# Side-chain chemistry at a helical site on a ribonuclease P protein

A tryptophan near the C-terminus is the only aromatic residue in the site considered here, on the ribonuclease P protein component of a Chlorobiota bacterium. It belongs to a helix rich in arginine and glutamate, and a largely polar stretch of another helix supplies most of the remaining surface. The binder is an 89-residue miniprotein that meets the site with its helices 1 and 2.

Target sequence: MVKLRPLKRRKEIQHLWEQGQRLTSAMMTVVVLYREGENKGDVGYVVSVPRRRVRQAVERNRLRRLMRAALCTAVKQMQSTEGDIPFRAVGLVWRGSEEKPVKRLRLWDILPQVRELLRRAWEGCL

Starting binder sequence: SEEEKAEIRRQAASLAEFASETVARLKRNIPRYKRMIRAIKASPEAGTPEGKAMIRKLRRATRRRKKRIPRIKRNTKRTVKEMLAKLNQ

All structures and outcomes are computational predictions, and none has been confirmed by experiment. Each candidate is made from and compared with the reference, the best design up to that point, and edits always refer to binder residues.

## 1. L15→H/A16→K

With L15→H/A16→K in helix 1, the candidate ranks worse than the starting design. L15 packs against target Q77, S80 and T81 in the reference, while A16 has no stable contact. A polar histidine may replace that packing poorly, but the candidate cannot be placed reliably on the target, and the edits cannot be judged separately.

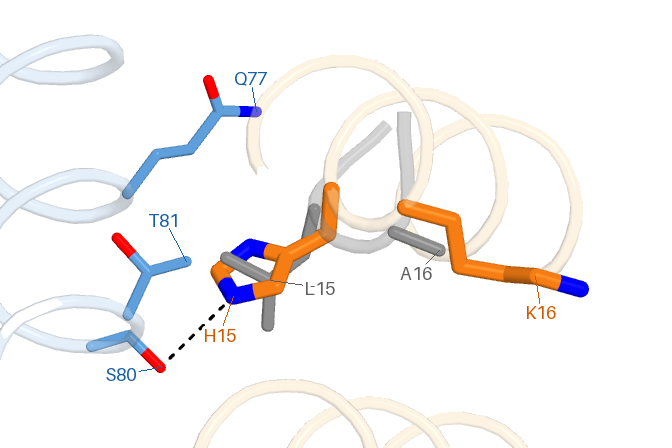
L15→H/A16→K near target Q77, S80 and T81, with old side chains in gray, new ones in orange and target residues in blue. The close-ups each come from a single predicted structure, whose polar contacts are dashed; the description keeps to bonds found in a majority of the models.

## 2. M54→K/T79→I

The helix 2 pair M54→K/T79→I ranks better and becomes the reference. Position 54 makes no lasting contact in either form. T79 only grazes target S80, whereas isoleucine packs against target S80 and T81. The larger nonpolar side chain plausibly covers this edge better, although a contribution from K54 cannot be excluded. Contacts also shift along helix 1, where S14 loses its hydrogen bond to target Q77.

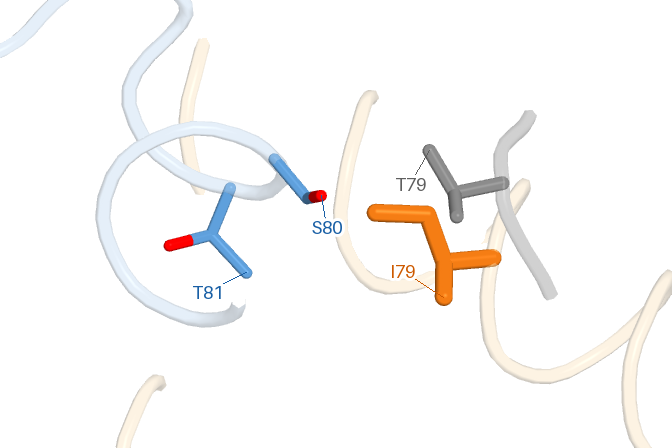
T79→I beside target S80 and T81.

## 3. R65→E

R65→E, in helix 2, gives a poorer predicted binder. The arginine donates hydrogen bonds to the backbone of target E123 and C125. Glutamate cannot do this, and it brings a negative charge close to that of target E123, a likely source of repulsion. Neighbouring binder contacts with target L126 also disappear.

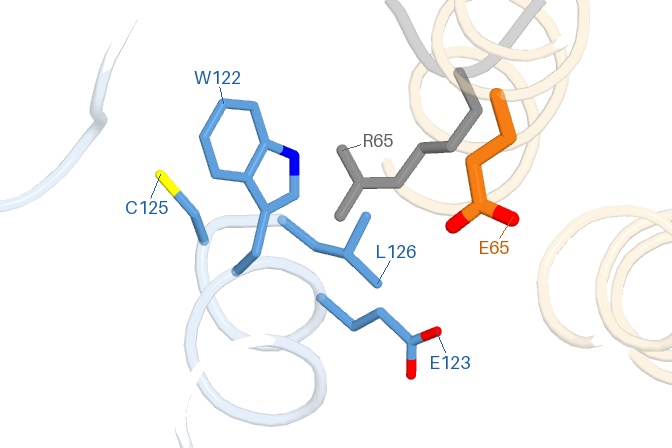
R65→E with target W122, E123, C125 and L126.

## 4. R25→F

The helix 1 edit R25→F ranks far better and is carried forward. R25 forms salt bridges with target E116 and E123, but it also lies against the like-charged target R119. Phenylalanine gives up the salt bridges and packs on target R119, R120 and E123. The ring probably relieves repulsion while covering the aliphatic portions of these long side chains, showing how a charged surface can accommodate a nonpolar partner. Binder E17 also gains a salt bridge to target R115.

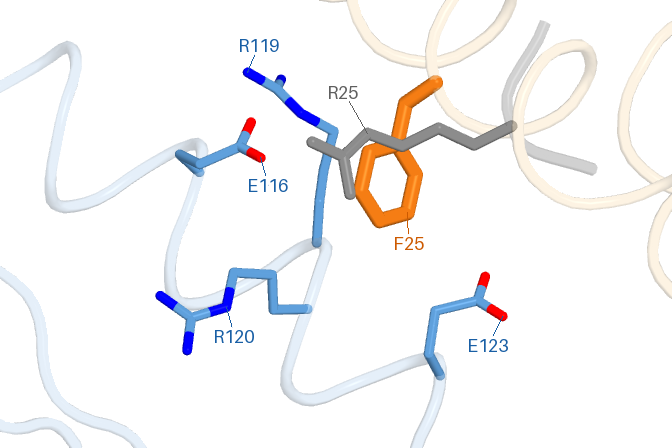
R25→F among target E116, R119, R120 and E123.

## 5. R65→A

R65→A yields a better predicted binder, which becomes the new reference. In the preceding reference, R65 forms a salt bridge with target E123; alanine makes no persistent contact, and binder K57 and R64 lose their contacts with target L126. These losses do not explain the gain. Together with the glutamate result, they suggest that position 65 can do without a positive charge but tolerates a negative one poorly.

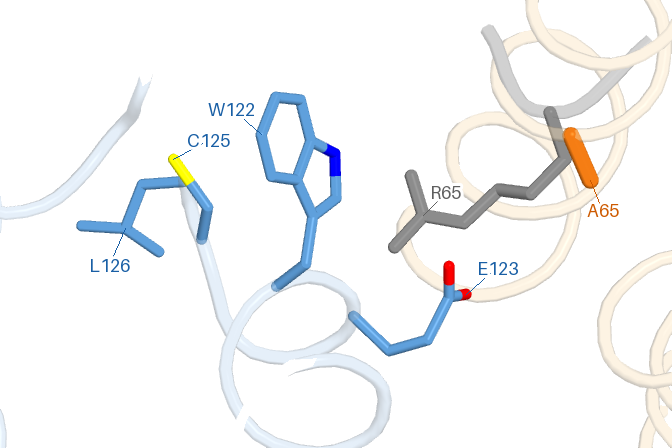
R65→A near target W122, E123, C125 and L126.

## 6. I72→F

After I72→F in helix 2, the candidate ranks far worse. Both side chains pack on target T81 and E82, but with phenylalanine present, binder L15 no longer packs on target T81. The ring may be too bulky for the space, disturbing the fit of helix 1 beside it.

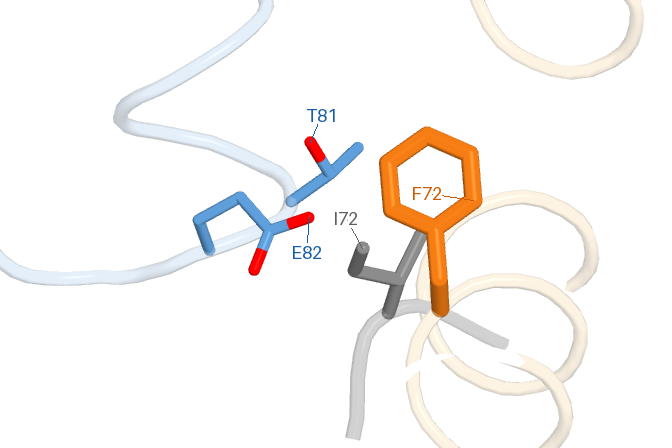
I72→F against target T81 and E82.

## 7. A19→G

A19→G leaves the ranking essentially unchanged, and the reference stands. Alanine and glycine at this helix 1 position both make only marginal contact with target T81. The methyl group appears to contribute little to the interface.

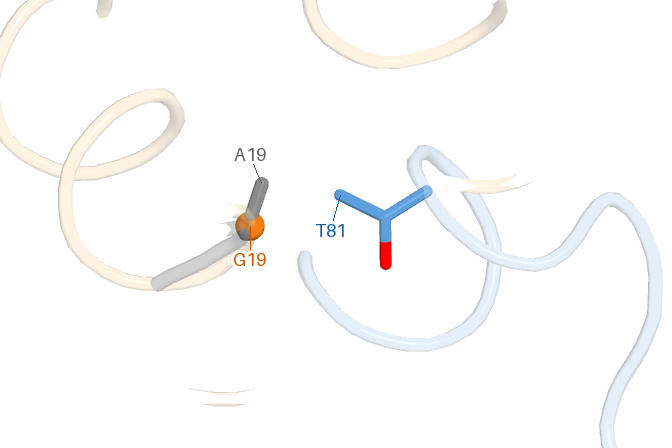
A19→G next to target T81.

## 8. R68→Q

R68→Q, in helix 2, produces a far poorer predicted binder. R68 packs on the target's tryptophan, W122, and forms salt bridges with target E82 and E123, linking the two helices of the site. Glutamine retains only the tryptophan contact, and the salt bridge from binder R71 to target E82 is lost as well. Binder N29 and R32 engage target E123 instead, but apparently cannot make up for the missing charge between the glutamates.

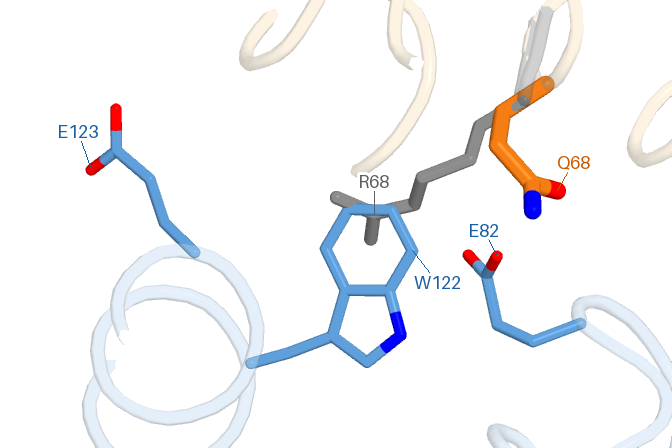
R68→Q with target E82, W122 and E123.

## 9. E21→I/R71→M

The candidate carrying E21→I/R71→M ranks far worse. In the reference, E21 of helix 1 pairs with target R115 and R119, while R71 of helix 2 forms a salt bridge with target E82 and a hydrogen bond to its backbone. Nonpolar replacements can supply none of these interactions. The modelled placement is too uncertain to define new contacts, and either edit could be responsible.

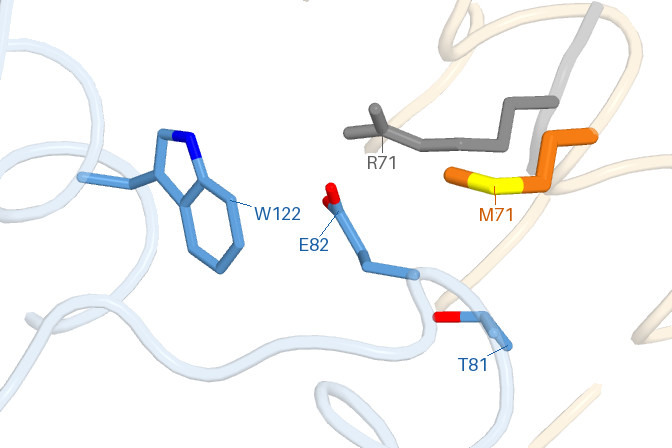
R71→M near target T81, E82 and W122.

## 10. I72→Y

I72→Y ranks far worse. Like phenylalanine, tyrosine keeps the packing on target T81 and E82, while binder L15 loses its contact with target T81. The same pattern with two aromatic residues supports the inference that this position needs a compact side chain.

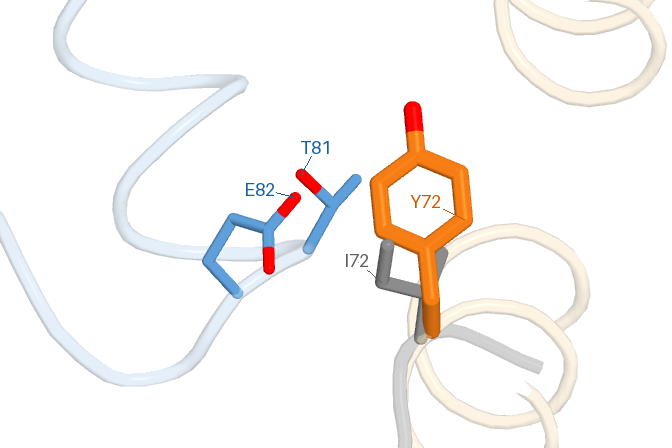
I72→Y against target T81 and E82.

## 11. Q11→G/P44→K

Q11→G/P44→K makes no appreciable difference to the ranking and is not retained. Position 11 lies in helix 1 and position 44 in a loop. Neither engages the target consistently before or after the edits, in keeping with the neutral result.

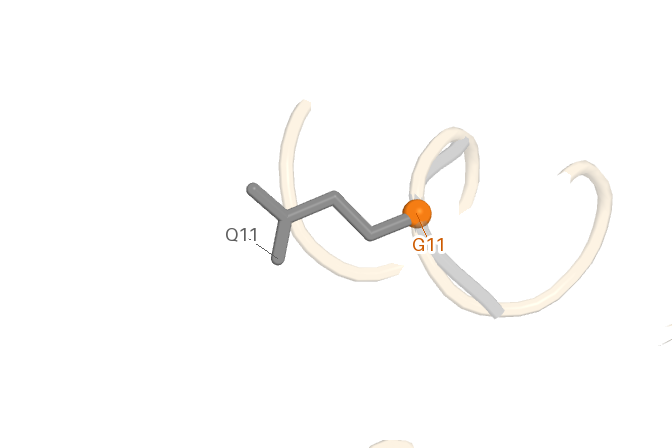
Q11→G, with no target residue close enough to be drawn.

## 12. F18→Y/I72→F

Combining F18→Y/I72→F gives a far poorer predicted binder. Tyrosine in helix 1 preserves the packing of F18 on target Q77, M78, T81 and R115, and F72 still rests on target T81 and E82. Binder L15 again loses target T81, and binder R71 loses its bonds to target E82. Because I72→F alone incurs a large penalty, the effect of the added hydroxyl at position 18 remains unknown.

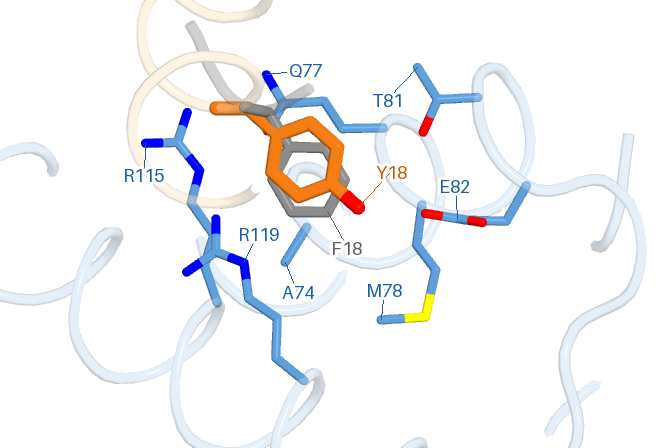
F18→Y among target A74, Q77, M78, T81, E82, R115 and R119.

## 13. E21→D

With E21→D, the candidate ranks about level with the reference and is set aside. The shorter aspartate loses the salt bridges to target R115 and R119 and only brushes the latter. Direct pairing therefore seems dispensable, at least while a negative charge remains nearby. This casts some suspicion on R71→M in candidate 9, although isoleucine at position 21 is a more drastic change than aspartate.

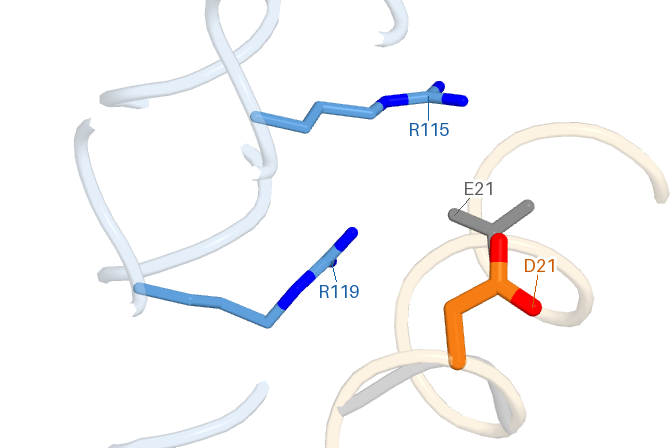
E21→D facing target R115 and R119.

## 14. F25→T

F25→T ranks worse. The packing of the ring on target R119, R120 and E123 shrinks to a glancing contact with target R119, and binder T22 loses its hydrogen bond to that arginine. Since threonine is also uncharged, the advantage of phenylalanine probably includes the surface it covers as well as the removal of a positive charge.

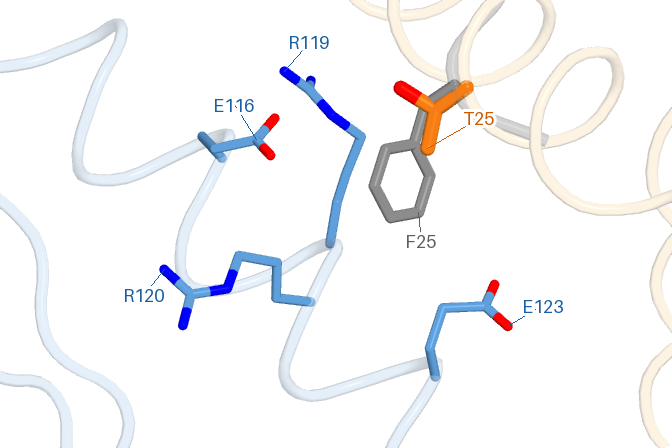
F25→T with target E116, R119, R120 and E123.

## 15. Y33→M

The ranking scarcely moves with Y33→M in helix 1, so tyrosine stays. Its hydrogen bond to target E123 gives way to a faint methionine contact with target L126, and binder F25 stops packing on target E123. Binder R64 forms a salt bridge with that glutamate instead, which may offset the losses.

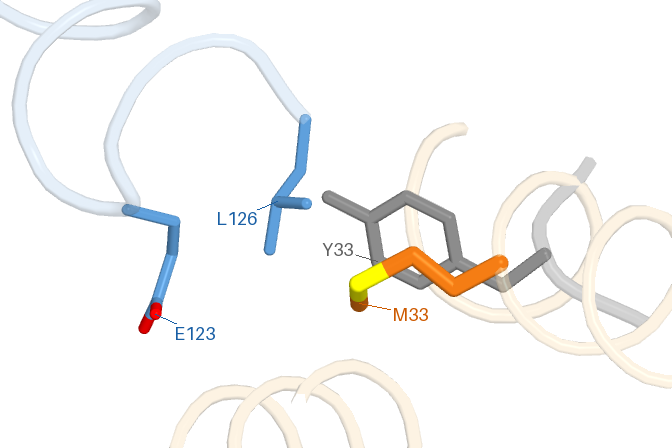
Y33→M near target E123 and L126.

## 16. A16→E/T62→I

A16→E/T62→I is neither a better nor a poorer predicted binder, and the reference is kept. The positions, in helices 1 and 2 respectively, lack stable target contacts throughout. Tolerance of a long, charged residue at position 16 hints that L15→H matters more in candidate 1, though the opposite charge leaves this uncertain.

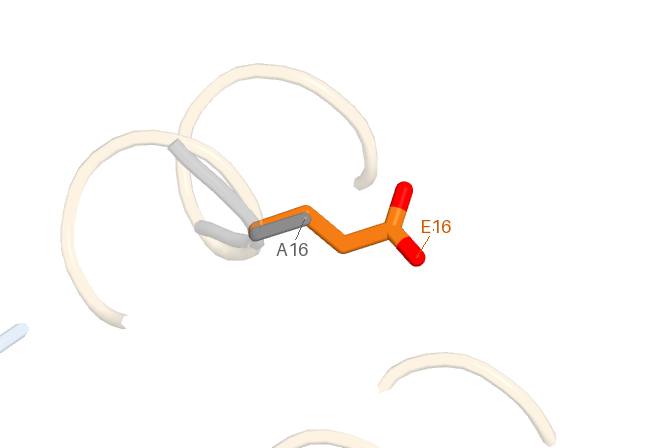
A16→E, with no target residue within drawing range.

## 17. L26→I

For L26→I in helix 1, the ranking is about the same, and the edit is not adopted. Both isomers lie at the fringe of target E123, where their branching seems to matter little. Nearby contacts rearrange without evident cost, including the loss of the salt bridge from binder E21 to target R115.

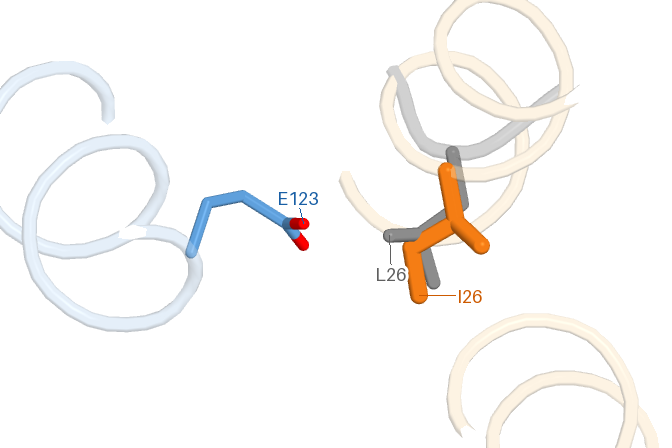
L26→I beside target E123.

## 18. F18→L/Y33→R

A far poorer predicted binder results from F18→L/Y33→R. Leucine still packs on target Q77, M78 and R115 but no longer reaches target T81. R33 replaces the tyrosine's hydrogen bond to target E123 with a salt bridge, and binder E21 loses its pairing with target R115. As position 33 tolerates methionine, reduced packing at position 18 is the likelier cause, but neither edit is tested alone.

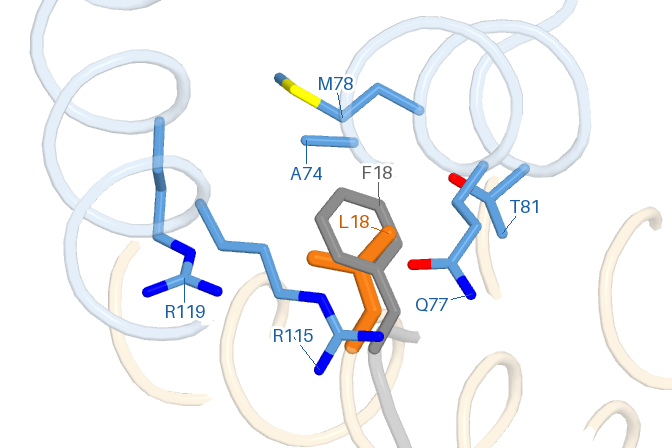
F18→L among target A74, Q77, M78, T81, R115 and R119.

## 19. R68→L

R68→L ranks worse. Leucine packs on target E82 and W122 but cannot form the arginine's salt bridges to target E82 and E123, and binder R71 again loses its salt bridge to target E82. The penalty is smaller than with glutamine, perhaps because leucine adds nonpolar contact and binder L26 now also packs on target W122. Both neutral replacements point to the value of a positive charge here.

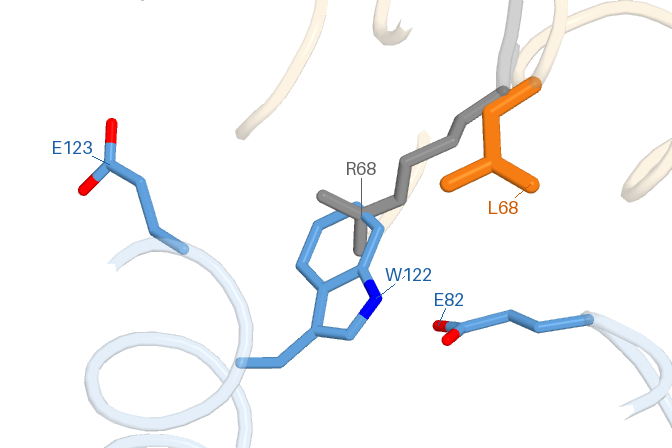
R68→L with target E82, W122 and E123.

## The resulting design and the requirements of the site

The best design overall is candidate 5, which carries R25→F/M54→K/R65→A/T79→I. It ranks far better than the starting design, and its interface is predicted with confidence.

Final binder sequence: SEEEKAEIRRQAASLAEFASETVAFLKRNIPRYKRMIRAIKASPEAGTPEGKAKIRKLRRATRRAKKRIPRIKRNTKRIVKEMLAKLNQ

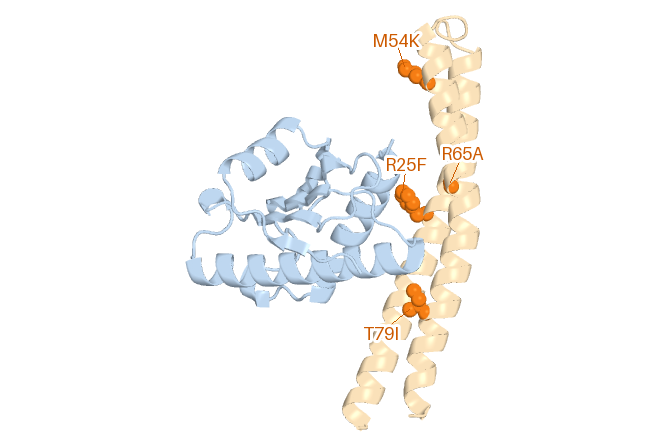
The whole final complex, with the target in pale blue, the binder in pale orange and side chains that differ from the start as orange spheres.

On helix 1, the predictions favor a broad aromatic side chain at position 25, lying across target R119, R120 and E123, over a cationic or small one. They also support keeping F18 against target Q77, M78, T81 and R115, and L15 against target Q77 and T81, although that evidence comes only from paired edits. Either acidic residue serves at position 21, near target R115 and R119.

On helix 2, the predictions favor arginine at position 68, where it rests on target W122 and bridges target E82 and E123; neutral replacements are to be avoided. R71, also paired with target E82, is probably worth preserving. Position 72 calls for a compact aliphatic residue such as isoleucine against target T81 and E82, and aromatic rings there carry a large predicted penalty. Alanine is preferred at position 65, where a negative charge near target E123 is unfavorable, and isoleucine at position 79 is a plausible but unisolated benefit beside target S80. Overall, the modelled site rewards nonpolar packing fitted to the available space and positive charge between its glutamates, with like charges kept apart.